The starting design is a nanobody that sits side-on against a bacterial antibiotic biosynthesis monooxygenase. Its CDR1 and CDR2 meet a helical face, its framework covers the adjoining loop, and its CDR3 pairs with a strand.

Target: MPVLITAVVAGQTQEGYEQTMHALQPLLEQATGFIAHGAGMSPEGWRVFEIWETQAQASEFFAKHIHPNLPAGVTPKRTYLELHNLMVRPWPGSGHSLAGEATRTPPA

Starting nanobody: QVQLQESGGGLVQAGGSLRLSCAASGSTLRIYGMGWYRQAPGKQREFVAISNDVGTYYAGSVKGRFTISRDNAKNTVYLQMNSLEPEDTAVYYCNVETRSEDYWGQGTQVTVSA

Computed backbone of the complex, before any changes:
């Protein structure tokens, strides 16, 4: 079952997110089970969502690549929802069929 | 829904050892990972260690001195802290990833005297 992972990343900024994603994007592009990543600023702070094939694959990626590299003061606050169905249509700016443009995972 | 019980903190002299425990309980509990963070006075909370079904991962500052382990039958994570230094003084927080969300413990104080 695919899983939707959402987080609000306390203290994160657009610039901080972009710097983090420069380092993480190649790792995400190679990560088994990674499907999609999206992020933006909200009234509650910087928000991230991801879609993975399984929660276990996401948890492995987080433990290996995210948690050991979190800046001080950044702690993950994630929620997880199993998706009964997932449909994805590539957008014109991506050049990819699935997940390509959304392959980043900032600290959450 | 999910309750975390932390224990094992205390006062120890430099060079000493402590073992922290964090037990998770609740109905229909599925755990994807368990770990530890810490926060020293006047500093921000930082990662210490995490254990999941695939492996264990450590912050550079504790690697080689701390060992994380889990007892999956008891939904309990342990942090064995050896060769403690005054810089390890902090409140240590348990973090647990469940099927629905991440949970945080209330913290346990570790104090390392010179």
């Amino acid at each position: 079952m695919p899983v939707l992972i959402t987080a609000v990343v306390a203290g994160q900024t657009q610039e901080g997110y972009e710097q983090t994603m420069h380092a993480l994007q190649p790792l995400l592009e190679q990560a088994t089970g990674f499907i999609a990543h999206g992020a933006g600023m909200s009234p509650e702070g910087w928000r991230v969502f991801e879609i993975w094939e399984t929660q276990a694959q996401a948890s492995e990626f987080f433990a290996k690549h995210i948690h050991p590299n979190l800046p001080a003061g950044v702690t993950p606050k994630r929620t997880y929802l199993e998706l009964h169905n997932l449909m994805v249509r590539p957008w014109p700016g991506s050049g990819h069929s699935l997940a390509g443009e959304a392959t980043r995972t900032p600290p959450a | 829904q999910v309750q975390l019980q932390e224990s094992g903190g205390g006062l120890v002299q430099a060079g000493g050892s402590l073992r922290l425990s964090c037990a998770a309980s609740g109905s229909t509990l599925r755990i994807y990972g368990m770990g530890w963070y810490r926060q020293a006075p006047g500093k921000q909370r930082e990662f210490v260690a995490i254990s999941n079904d695939v492996g264990t991962y450590y912050a550079g500052s504790v690697k080689g001195r701390f060992t994380i382990s889990r007892d999956n039958a008891k939904n309990t994570v342990y942090l064995q802290m050896n060769s403690l230094e005054p810089e390890d003084t902090a409140v240590y927080y348990c973090n647990v990833e469940t099927r629905s969300e991440d949970y945080w413990g209330q913290g346990t104080q570790v104090t390392v005297s010179a």

Residues are numbered sequentially along each chain, without an antibody numbering scheme. All structures and outcomes here are computed, and none has been checked by experiment. Each step makes substitutions in the nanobody and is compared with the baseline, the best design so far.

What do Y32T in CDR1 and T98L in CDR3 do?

Result: Predicted binding is sharply reduced, and no reliable pose emerges. Tyr32 rests on target Gln55 and Ala56 in the baseline, while the Thr98 backbone hydrogen-bonds to Gln55. The smaller threonine at 32 may leave that helix uncovered.

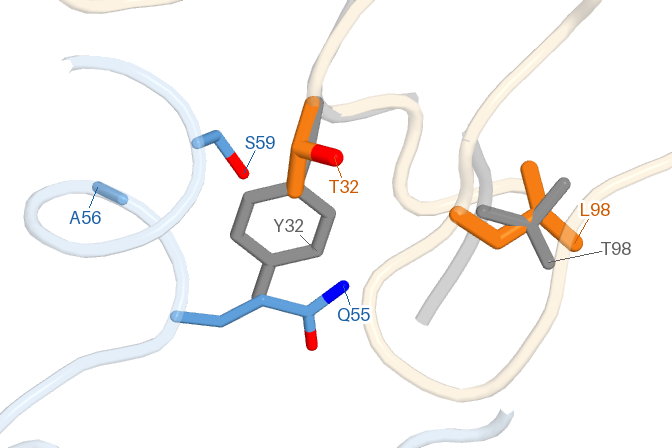
Y32T and T98L overlaid near target Gln55, Ala56 and Ser59, with old side chains gray, new ones orange and target residues blue. These views use one predicted model apiece and draw its polar contacts as dashes; the discussion ignores those that don't recur across predictions.

How does CDR2 respond to V54I, Y57V and Y58R?

Result: The variant comes out far behind in the prediction. Val57 meets target Glu60 instead of Ala63 and Lys64, Ile54 moves from target Glu60 to Ala56, and Arg58 finds no lasting partner. A salt bridge forms between binder Glu97 and target Arg78, but that between binder Arg99 and target Glu82 disappears.

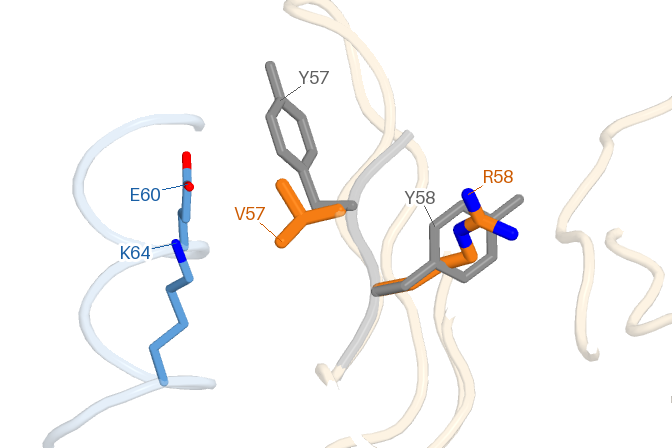
Y57V and Y58R overlaid near target Glu60 and Lys64.

What follows from R99S and E101R in CDR3?

Result: Predicted affinity is higher, and this becomes the baseline. Ser99 gives up the salt bridge to target Glu82 and only grazes Gln55 and Tyr80. Arg101 lies against target Thr79, as glutamate did. The bridge is evidently dispensable here, though the contacts do not explain the gain.

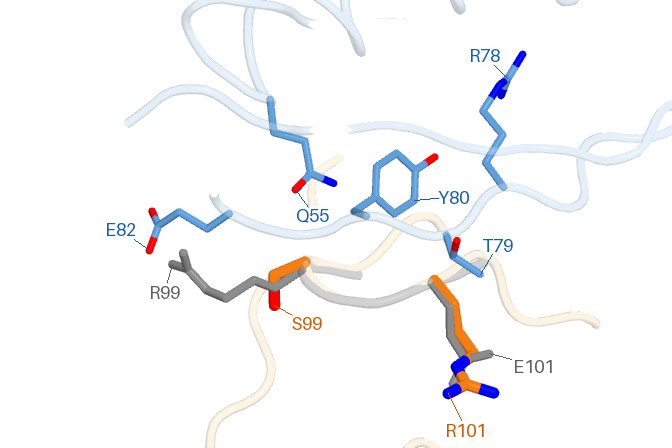
R99S and E101R with target Gln55, Arg78, Thr79, Tyr80 and Glu82.

What about Y32H with D102Y?

Result: The modelled interface deteriorates severely, leaving no dependable pose. Asp102 in CDR3 normally pairs backbones with target Arg78 and also hydrogen-bonds to that residue's backbone and to Tyr80. A bulky ring probably fits this polar niche poorly, although replacing binder Tyr32 could also matter.

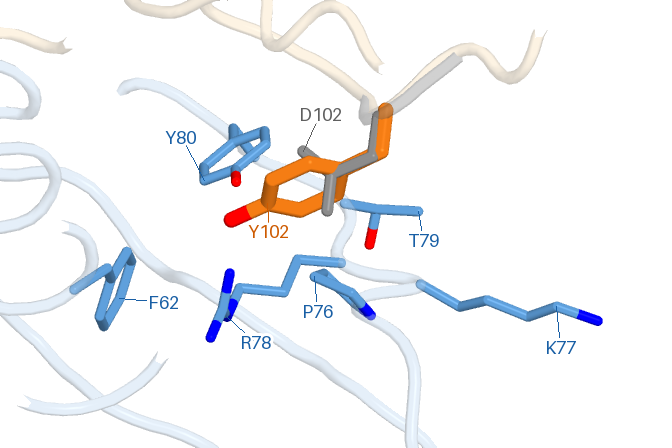
D102Y overlaid near target Pro76, Lys77, Arg78 and Tyr80.

How do Y32L, Y58D and R101K fare together?

Result: They are predicted to diminish binding greatly, and the nanobody cannot be placed with confidence. Lysine keeps the charge at 101, and Tyr58 only brushes target Pro68. Losing the Tyr32 ring from target Gln55 and Ala56 is a plausible cause, though it is not isolated.

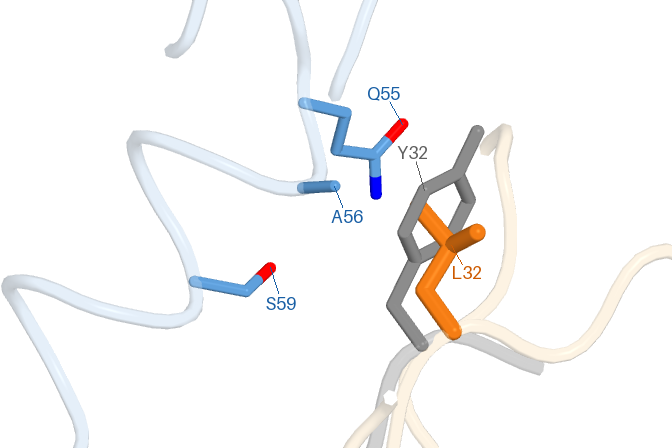
Y32L beside target Gln55, Ala56 and Ser59.

What happens with Y58H and D102R?

Result: Predicted affinity is much lower, with no trustworthy pose. Binder position 58 is peripheral, whereas Asp102 anchors the strand pairing. Arginine there would bring a long, positive side chain beside target Lys77 and Arg78, which may repel it.

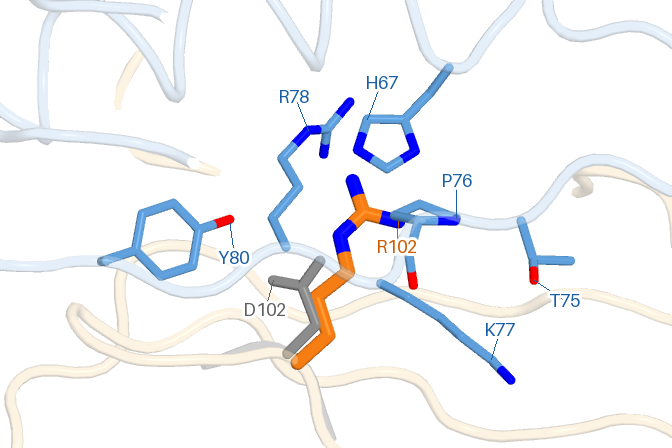
D102R overlaid near target Pro76, Lys77, Arg78 and Tyr80.

And if Y32L is paired with Y58R?

Result: This pair falls far behind in the prediction and yields no convincing pose. Leucine is hydrophobic but lacks the flat face that tyrosine offers target Gln55 and Ala56. Binder Tyr58 has also been replaced in every variant carrying Leu32, so their effects cannot be separated.

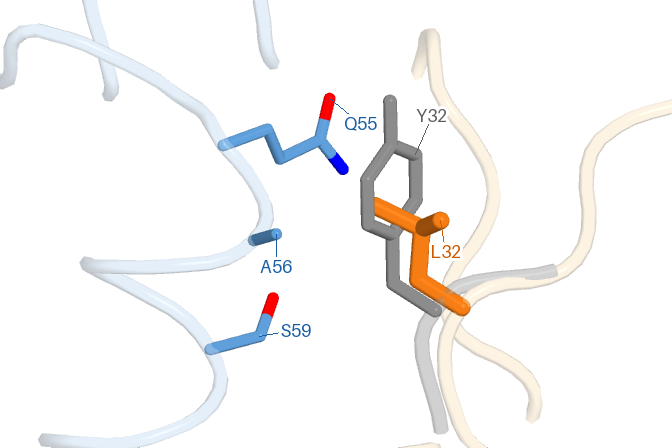
Y32L with target Gln55, Ala56 and Ser59.

What is the effect of I50V in CDR2 and S100V in CDR3?

Result: Predicted binding is heavily reduced. Val50 contacts target Tyr80 rather than Ala63 and His67, suggesting a different seating. Val100 loses serine's backbone bond to target Tyr80, and binder Arg101 and Asp102 lose their packing against the strand. Even small substitutions can accompany a broad rearrangement.

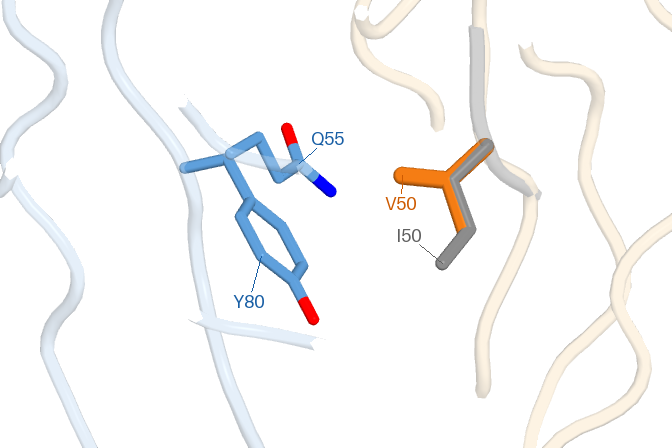
I50V overlaid near target Gln55 and Tyr80.

What comes of N52G and V54G in CDR2, with N95W in CDR3?

Result: The modelled interface improves, and all three substitutions enter the baseline. Asn95 hardly reached target His67, but tryptophan's broad ring lies against both His67 and Pro76. The glycines may let CDR2 settle closer: the backbones of binder Asp53, Gly54 and Gly55 now hydrogen-bond to target Glu60. Either region could supply the gain.

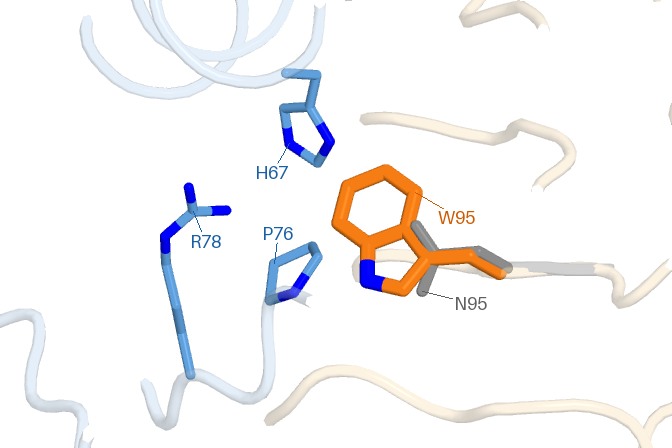
N95W among target His67, Pro76 and Arg78.

Where do G33D in CDR1 and R101Q in CDR3 lead?

Result: The variant comes out ahead in the prediction and becomes the baseline. Asp33 presses against target Ser59, which glycine scarcely reached, and Gln101 keeps the contact with target Thr79. Binder Asp53 and Gly55 lose their bonds to target Glu60, so those appear optional. Removing positive charge near target Lys77 and Arg78 might help, but step 3 gained while adding it.

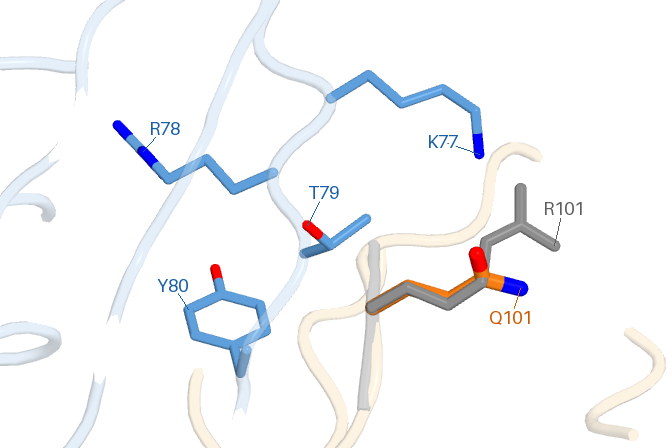
R101Q beside target Lys77, Arg78, Thr79 and Tyr80.

How does the design take Y32R and G52H?

Result: Predicted affinity drops steeply. Tyr32 covers target Gln55, Ala56 and Ser59 in the baseline, but arginine retains only Gln55. His52 adds contact with target Ser59, Glu60 and Ala63, while binder Asp33 loses Ser59. The added bulk may crowd CDR1 off the helix.

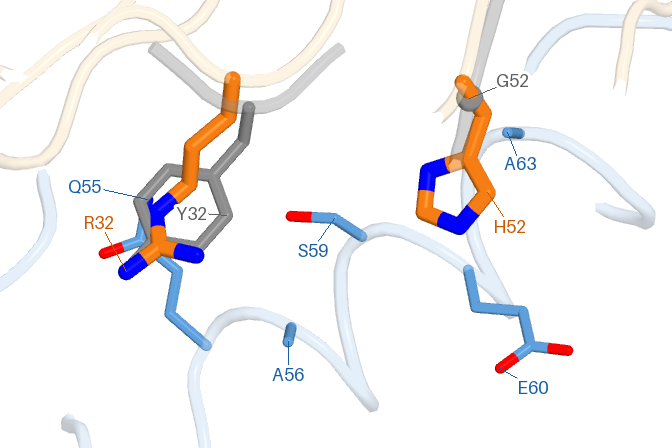
Y32R and G52H near target Gln55, Ala56, Ser59, Glu60 and Ala63.

What do I50A and T98I bring?

Result: Predicted binding is reduced. Ala50 still meets target Ala63 but no longer His67, and binder Trp95 loses its packing with target Pro76. Ile98 lacks the backbone bond to target Gln55. Isoleucine at 50 probably fills space beside the helix that alanine cannot.

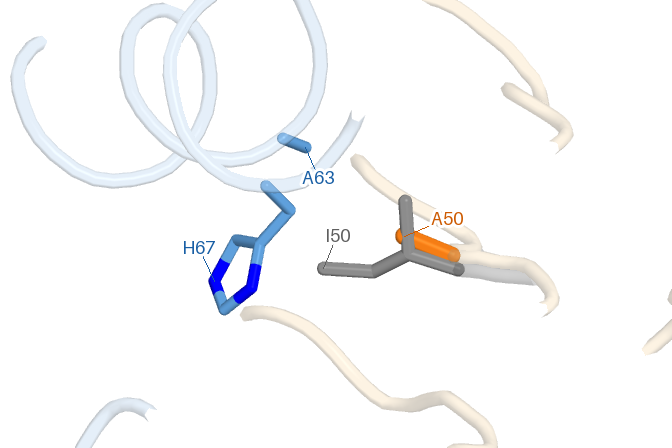
I50A next to target Ala63 and His67.

What if I50N is combined with W95F?

Result: The pair comes out behind in the prediction. Polar Asn50 only skims target Ala63 and His67. Phe95 keeps target Pro76 but loses His67 and, lacking tryptophan's ring NH, the hydrogen bond to the Pro76 backbone. Binder Tyr37 also loses its bond to target His67, suggesting a loosened cluster, although binder Tyr57 gains target Pro68.

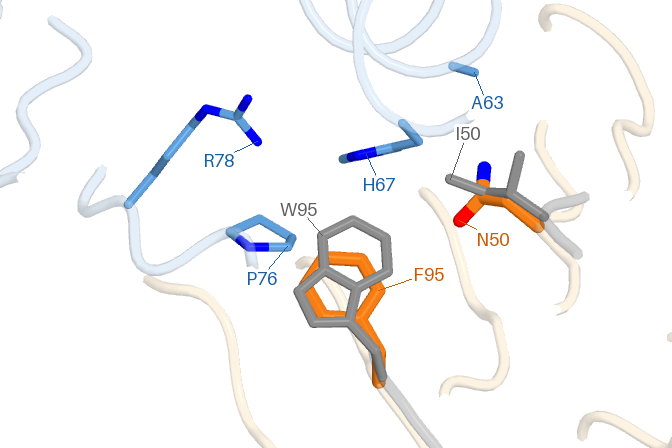
I50N and W95F with target Ala63, His67, Pro76 and Arg78.

How about I50Y and D102W?

Result: The modelled interface deteriorates drastically, and no credible pose remains. Both substitutions put large rings into occupied sites. Tyrosine may overfill the space by target Ala63 and His67, and tryptophan cannot copy aspartate's hydrogen bonding along the target strand.

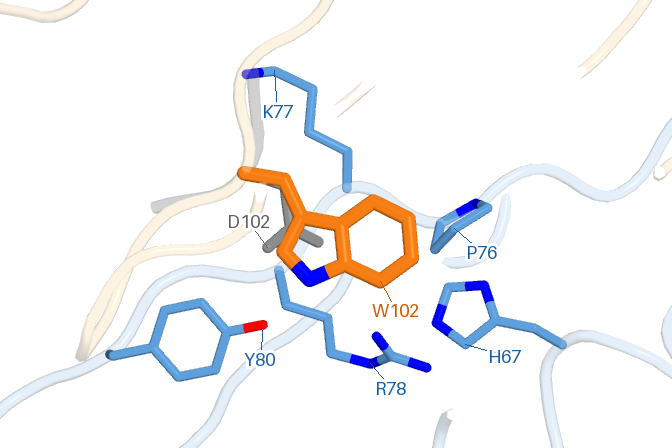
D102W overlaid near target His67, Pro76, Lys77, Arg78 and Tyr80.

What changes with D33P and Y57F?

Result: These substitutions are predicted to diminish binding substantially. Pro33 has only glancing contact with target Gln55 and Ser59, Phe57 shifts from target Ala63 and Lys64 to Glu60, and binder Tyr37 leaves target Thr75. Proline may constrain CDR1, or the lost hydroxyl at 57 may matter.

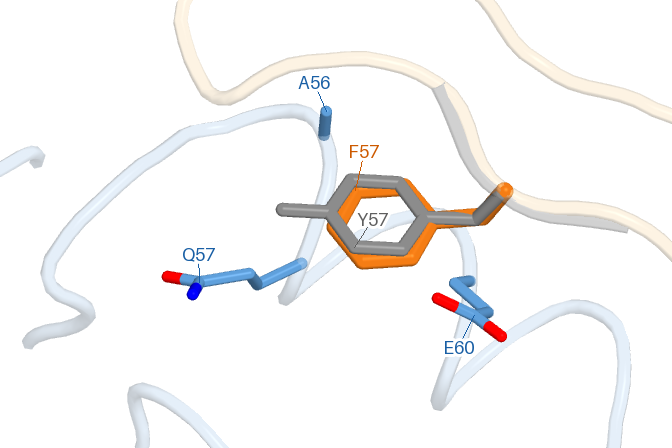
Y57F overlaid near target Ala56, Gln57 and Glu60.

What does I50N do alongside D102I?

Result: Predicted affinity is far lower, and the nanobody shifts. Ile102 leaves the target strand for Ser59 and Glu60, while Asn50 ends up faintly touching target Gln55 and Tyr80. I50N did less harm in step 13, which suggests that losing the polar anchor at 102 contributes heavily.

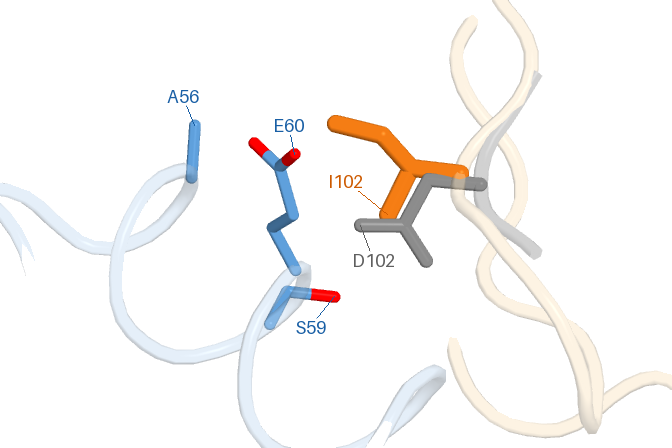
D102I overlaid near target Ala56, Ser59 and Glu60.

How do Y57I and S99T perform?

Result: Predicted binding is greatly reduced, with no pose that can be trusted. Ser99 makes little contact and threonine resembles it. The likelier cause is losing Tyr57, whose ring spans target Ala63 and Lys64.

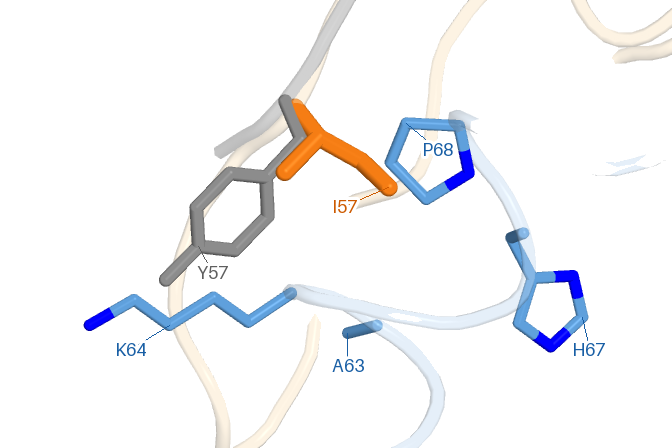
Y57I overlaid near target Ala63, Lys64, His67 and Pro68.

What is the outcome of Y32D, D33E and E97K?

Result: The variant lands far behind in the prediction, without a reliable pose. CDR1 loses its aromatic cover on the helix. Glu97 in CDR3 normally hydrogen-bonds to target Gln55 and Ser59 and rests against Tyr80, and lysine cannot accept those bonds.

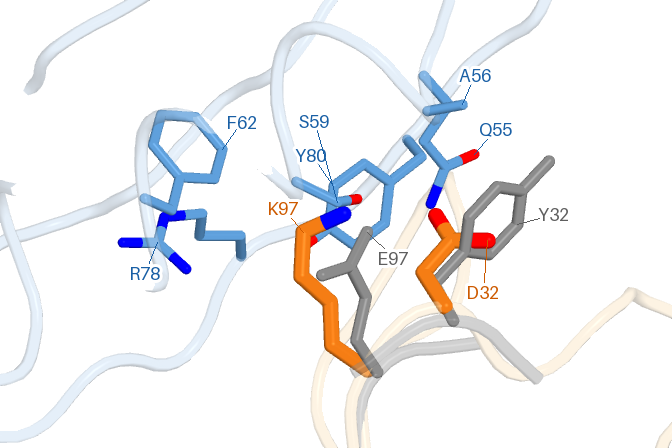
Y32D and E97K overlaid near target Gln55, Ser59, Arg78 and Tyr80.

The best design is the one from step 10, carrying G33D, N52G, V54G, N95W, R99S and E101Q. It comes out far ahead of the start in the prediction, and its interface is modelled with confidence.

Final nanobody: QVQLQESGGGLVQAGGSLRLSCAASGSTLRIYDMGWYRQAPGKQREFVAISGDGGTYYAGSVKGRFTISRDNAKNTVYLQMNSLEPEDTAVYYCWVETSSQDYWGQGTQVTVSA

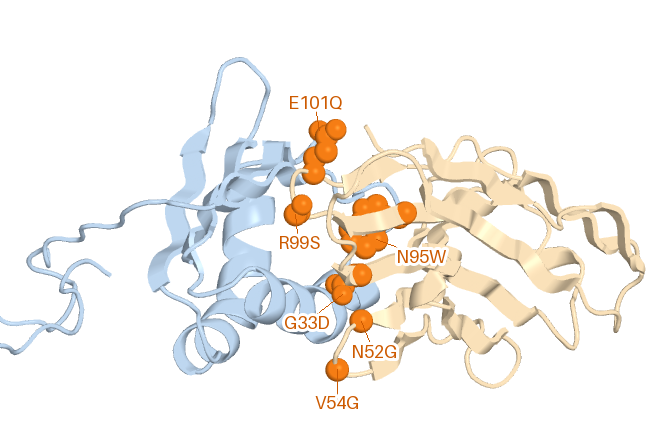
The final complex, with the target pale blue, the binder pale orange and side chains that differ from the start as orange spheres.

Along the target's helical face, the predictions favor binder tyrosines at 32 and 57, a medium-sized hydrophobic isoleucine at 50, and Glu97 to hydrogen-bond with target Gln55 and Ser59. They favor tryptophan at 95, spanning target His67 and Pro76, supported by framework Tyr37, Phe47 and Trp104, with binder Gln44 and Arg45 on the loop. At the strand, they favor backbone pairing through binder Ser100 and the small, acidic Asp102.

Binder Asp33 and the glycines at 52 and 54 belong to the favored combination, while positions 99 and 101 tolerate changes of charge. The predictions argue against replacing Tyr32 or Tyr57, shrinking or enlarging Ile50, and putting a bulky, hydrophobic or positive residue at 102. Variants replacing Tyr58 also fare poorly despite its slight contact. Because substitutions always came in groups, each of these preferences remains an inference.